Mutating a nanobody against a Roadblock/LAMTOR2 domain protein

The target is a Roadblock/LAMTOR2 domain-containing protein from a Planctomycetota bacterium: MDEILVQLNRVRGVGGSLLCSADGLPIATALREGADESRLAAAVASLVESASRMASMLQLGSVASTAATSDTGSILLLAAGNAYLVIVADPAANLALLQLEAKPFVERIAQRLSL

The starting nanobody, numbered sequentially along its chain: QVQLVETGGGLVQAGGSLRLSCAASGRTSGIAKVAWFRQAPGTEREFVALIIGGTFIYYADSVKGRFVISRDNDKNMAYLQMNSLKSEDTAIYYCGAGRKAHLDLEDLMKDMDYWGQGTQVTVSS

Predicted complex (target, then binder):
Amino acid sequence: MDEILVQLNRVRGVGGSLLCSADGLPIATALREGADESRLAAAVASLVESASRMASMLQLGSVASTAATSDTGSILLLAAGNAYLVIVADPAANLALLQLEAKPFVERIAQRLSL
Amino acid sequence: QVQLVETGGGLVQAGGSLRLSCAASGRTSGIAKVAWFRQAPGTEREFVALIIGGTFIYYADSVKGRFVISRDNDKNMAYLQMNSLKSEDTAIYYCGAGRKAHLDLEDLMKDMDYWGQGTQVTVSS
Repeated sequence: MDEILVQLNRVRGVGGSLLCSADGLPIATALREGADESRLAAAVASLVESASRMASMLQLGSVASTAATSDTGSILLLAAGNAYLVIVADPAANLALLQLEAKPFVERIAQRLSL
Repeated sequence: QVQLVETGGGLVQAGGSLRLSCAASGRTSGIAKVAWFRQAPGTEREFVALIIGGTFIYYADSVKGRFVISRDNDKNMAYLQMNSLKSEDTAIYYCGAGRKAHLDLEDLMKDMDYWGQGTQVTVSS
């Protein structure tokens, strides 16, 4: 699993990646050294829950992706089966393009987890 | 230290159902994942089902749609509901538990830090 994330990190603008469960447990990781993957996974789960609640309130259906953007970078969250792929992106990254380029990796993760 | 005890094995007719339980005791707050494995005579232990946390579930192809893994964290219990049983499901069933949520699909048995002693399931035709 980690090898798929390492390959994803080679995409331009990606500075790290994490695969986590919906309840905030790190399943696979390719984050920079020193990152607290457990706390990040828990925070991601909270963000997804809030986004899903807002989507439900507005009758928008299930959430396919979530993003948070700051001056120094972005986080892009993509649903991957019953897990979430978290991408840490550089400040100059084009998130729409990154989401398109991440699609084959999401599909590879889902395929490996169908075994 | 964590101790795992499987219960619920027995003799069942083909097409029937059986529910296995795995009770954990000791320092159970550190258990991130629970899995079921099985071993038939003359074979190696094989993966059956895995749950990470309370929501991430993964099954072997041979049991998909027939078996359901679940977990009750308040009771430190994991369960394997086995439906539509076949003679090839006859085996000793073991629960394993891991401290890390990290998943190594190449060697799921090596991911487990603790093992139970097993419970026999026998499916008669």

All structures here are computed rather than measured, so read every effect on binding as a prediction.

1. What do F56W in CDR2 and E106S in CDR3 do together? The variant ranks far lower than the start, with no reliable placement on the target. Phe56 had nestled against the target's Ile27, Asn82, Ala83 and Leu113, and Glu106 had formed a salt bridge with its Arg112. Tryptophan may be too bulky and serine cannot form that bridge, but the effects are inseparable here.

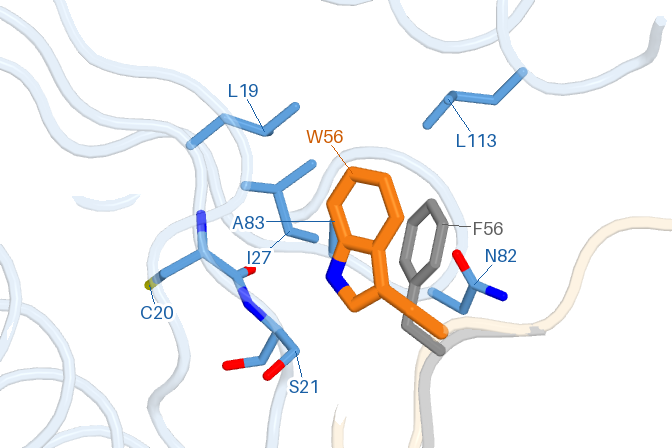
F56W overlaid on the earlier pose near target Ile27, Asn82, Ala83 and Leu113, with the old side chain gray, the new one orange and target residues blue. Dashes in these pictures mark polar contacts in a single prediction; a bond that most other predictions lack is treated as absent in the text.

2. Does G54A in CDR2 matter? The predicted effect is neutral, and the start remains the running best. Either residue hydrogen-bonds to the target's Asp23 through its backbone, which needs no side chain.

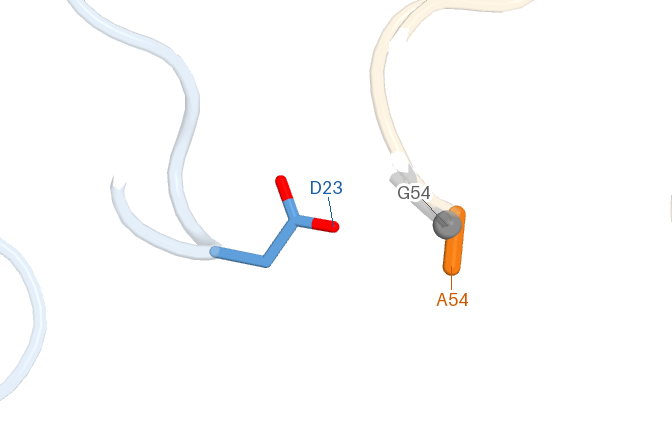
G54A beside target Asp23.

3. How does G53H in CDR2 fare with L103M in CDR3? The pair ranks far lower, and the complex cannot be modelled with confidence. Gly53 had only grazed the target's Asp23 and Leu25, while Leu103 had lain against its Ile27, backbone bonded to backbone. Crowding by histidine or a poorer fit from flexible methionine could be responsible.

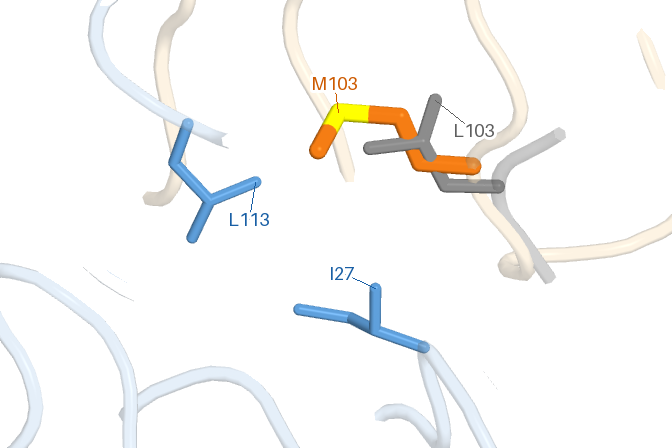
L103M overlaid on the earlier pose near target Ile27 and Leu113.

4. What about G53I alone? The predicted effect is strongly negative, again leaving no dependable binding mode. Glycine may be needed because space beside the target's Asp23 and Leu25 is tight, or because the loop relies on its flexibility.

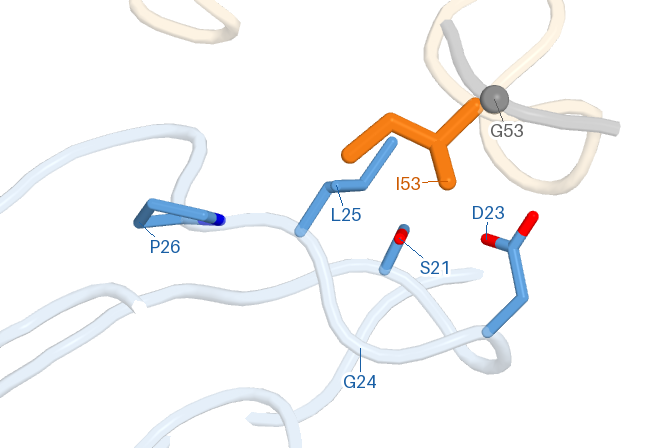
G53I overlaid on the earlier pose near target Asp23, Leu25 and Pro26.

5. What comes of A101S in CDR3? It ranks higher and becomes the running best. Alanine rested on the target's Leu25 and Pro26; serine still touches Leu25 and hydrogen-bonds to the Pro26 backbone, a plausible gain for little added bulk. The binder's His102 also switches its hydrogen bond from target Asp2 to Glu37, and its Leu105 leaves target Met1.

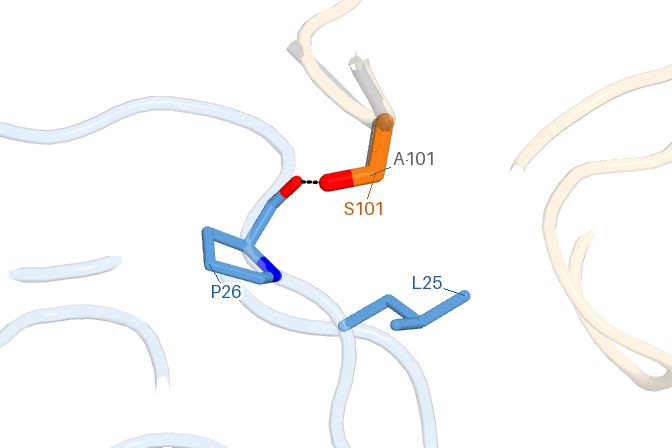
A101S beside target Leu25 and Pro26.

6. How does H102K in CDR3 compare? It ranks level with the running best and is not kept. Histidine touches the target's Ile27 and Ala28 and hydrogen-bonds to Glu37. Lysine keeps Ile27, bonds backbone to backbone with Pro26 and forms a salt bridge with Glu37, apparently an even trade.

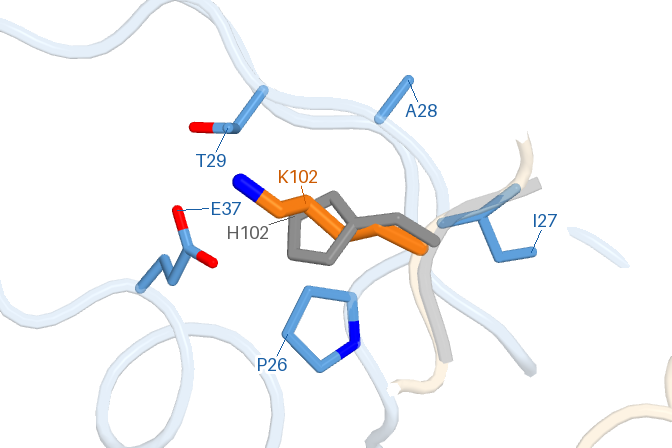
H102K among target Pro26, Ile27, Ala28 and Glu37.

7. What happens with S101R? The variant ranks far lower and has no trustworthy fit to the target. Long, charged arginine probably cannot occupy the spot where serine touches the target's Leu25 and bonds to the Pro26 backbone.

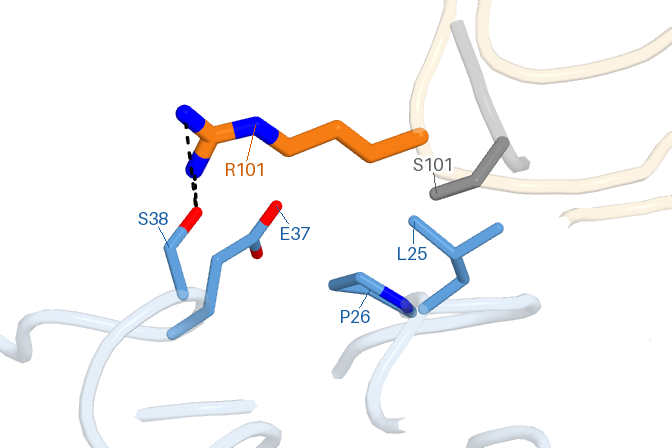
S101R near target Leu25, Pro26, Glu37 and Ser38.

8. Where do Y58V in CDR2 and L103F lead? Their predicted effect is negative. Tyr58 leaned on the target's Leu113, which the shorter valine hardly reaches. Phe103 touches both Ile27 and Leu113 but lacks leucine's backbone bond to Ile27. The binder's Lys64 and Leu105 also let go of target Ser114 and Arg112, respectively. Either mutation could account for the drop.

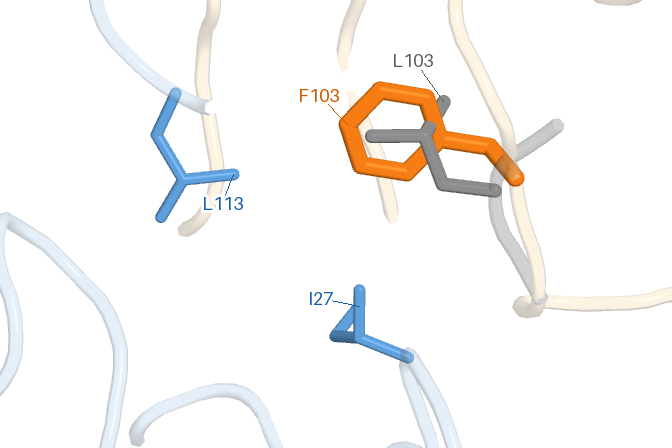
L103F beside target Ile27 and Leu113.

9. What follows from I52L with G54A, both in CDR2? The pair ranks higher, and both enter the running best. Ile52 touched the target's Leu25, whereas leucine, branching farther from the backbone, reaches Ile27 too. Ala54 retains the backbone bond to target Asp23. Since G54A alone was neutral earlier, leucine's wider hydrophobic contact is the likelier cause.

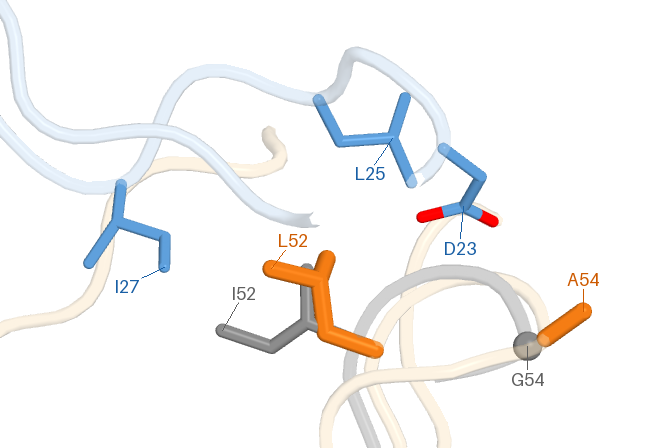
I52L and G54A near target Asp23, Leu25 and Ile27.

10. How do H102K and L103F combine? The predicted effect is negative. Lys102 replaces histidine's hydrogen bond to the target's Glu37 with a salt bridge and adds packing against Pro26 and Thr29. Phe103 still touches target Ile27 but loses the backbone bond to it. That loss may outweigh the gains, though neither mutation is isolated here.

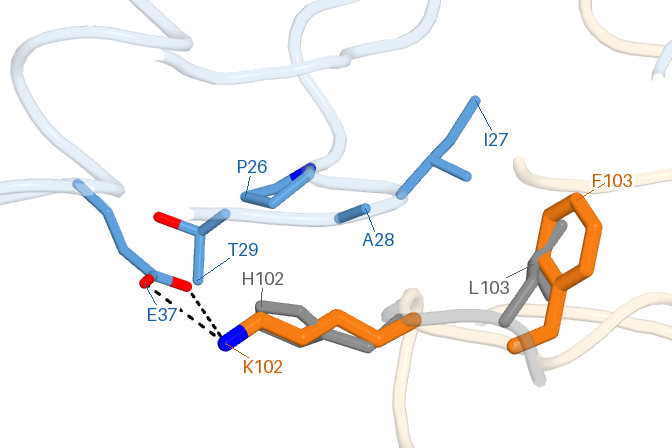
H102K and L103F near target Pro26, Ile27, Thr29 and Glu37.

11. And Y58L with L103F? This variant ranks higher and takes over as the running best. Leu58 preserves tyrosine's contact with the target's Leu113, and Phe103 reaches Leu113 while keeping both the packing and the backbone bond at Ile27. The binder's framework residues Phe47 and Asp61 now meet target Leu115, although its Thr55 loses a hydrogen bond to Asp23 and its Leu105 leaves Arg112. Fuller coverage of the target's hydrophobic C-terminal end may explain the gain.

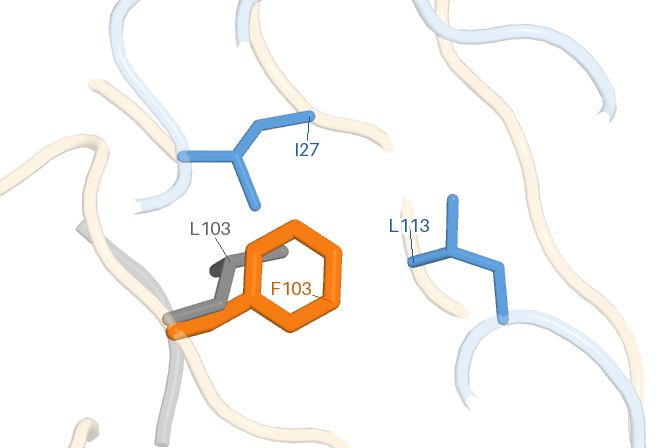
L103F with target Ile27 and Leu113.

12. What does L52K do? It ranks far lower, and no convincing complex emerges. Leucine had covered the target's Leu25 and Ile27, greasy side chains that offer a lysine charge no partner, so the cost of burying that charge is a likely reason.

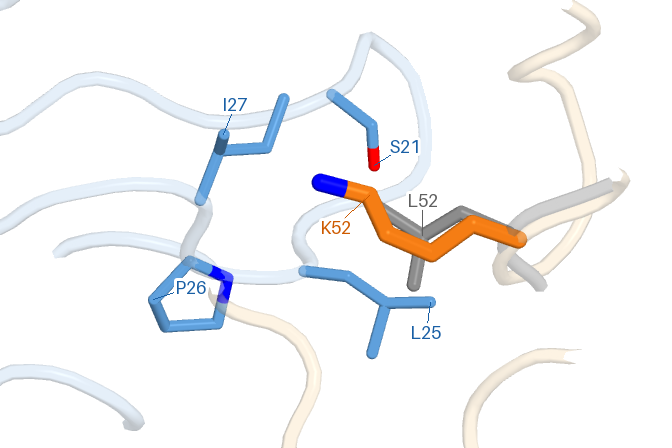
L52K overlaid on the earlier pose near target Leu25 and Ile27.

13. What is the effect of D104L in CDR3? The predicted effect is negative. Aspartate hydrogen-bonds to the target's Met1 backbone and forms a salt bridge with Arg112, while leucine merely brushes Met1. Those polar links seem worth more than relief from the like charge of nearby target Glu3.

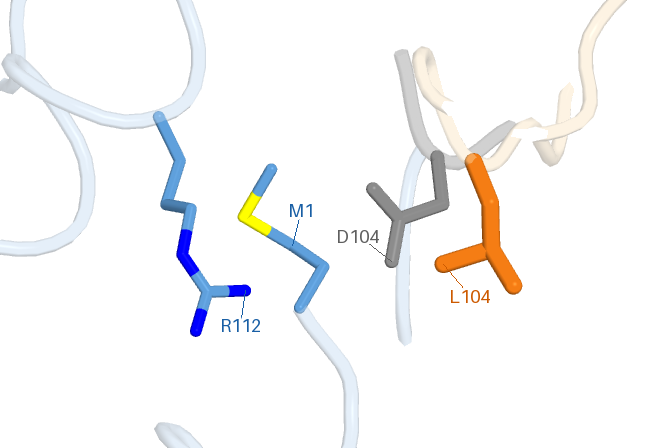
D104L near target Met1 and Arg112.

14. What if A54G and F103L restore the original residues? The rank is essentially unchanged, and the running best keeps Ala54 and Phe103. Gly54 maintains the backbone bond to the target's Asp23; Leu103 holds Ile27 as before but no longer reaches Leu113. Other contacts shift, with the binder's Leu58 gaining target Leu115 and its Asp104 losing the bond to Met1. The result suggests that Leu58 mattered more than Phe103 in trial 11.

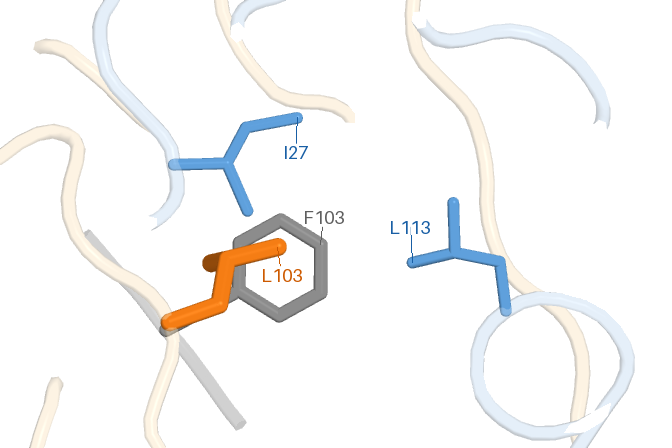
F103L beside target Ile27 and Leu113.

15. How does E106Y fare? The predicted effect is positive, making this the running best. Glutamate lay against the target's Arg112 and formed a salt bridge with it. Tyrosine gives up the bridge but packs against both Arg112 and Leu115. Its broad ring probably repays the loss, especially as the binder's Asp104 still pairs with Arg112.

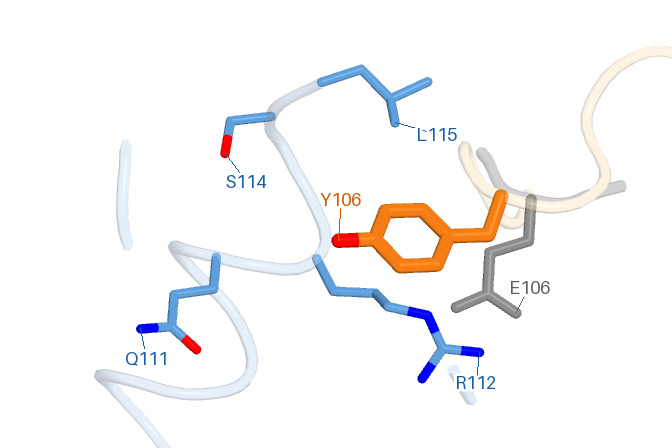
E106Y near target Arg112 and Leu115.

16. What does S101D bring? It ranks far lower, with no credible docked arrangement. Serine sat against the target's Pro26 and bonded to its backbone. Aspartate cannot donate a side-chain hydrogen bond and may be repelled by target Glu37. Considering arginine's result too, the site seems to suit small, uncharged residues.

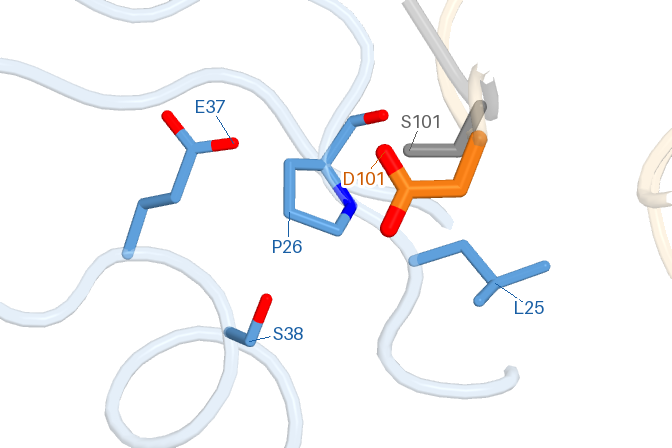
S101D overlaid on the earlier pose near target Leu25, Pro26 and Glu37.

The best design overall comes from trial 15 and carries I52L, G54A, Y58L, A101S, L103F and E106Y. It ranks far higher than the start, with a confidently predicted interface. Its sequence is: QVQLVETGGGLVQAGGSLRLSCAASGRTSGIAKVAWFRQAPGTEREFVALILGATFILYADSVKGRFVISRDNDKNMAYLQMNSLKSEDTAIYYCGAGRKSHFDLYDLMKDMDYWGQGTQVTVSS

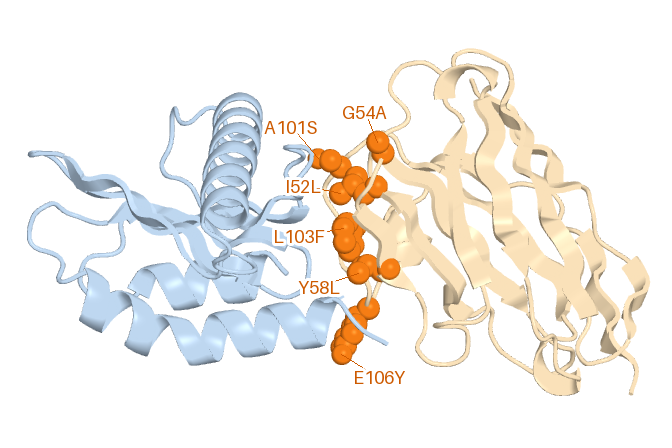
The final complex, with the target pale blue, the binder pale orange and side chains that differ from the start as orange spheres.

What does this target want from a binder? The predictions favor hydrophobic coverage of its Leu25, Ile27, Leu113 and Leu115. The binder supplies this with leucines at 52, 58 and 105, phenylalanines at 47 and 56, phenylalanine or leucine at 103, and tyrosine at 106.

Polar contacts frame that surface. The binder's Ser101, His102 and Phe103 bond to the backbone of target Pro26 and Ile27, with His102 also reaching Glu37. Its Asp104 pairs with target Arg112, while Ala54 and Thr55 engage target Asp23 and Ile57 bonds to Asn82. Glycine serves about as well as alanine at 54.

The predictions argue against bulk in place of the binder's Gly53, lysine at 52, large or charged residues at 101 and a hydrophobic replacement for Asp104. They also favor preserving the backbone bond between binder position 103 and target Ile27, since the Phe103 variants that lose it rank lower.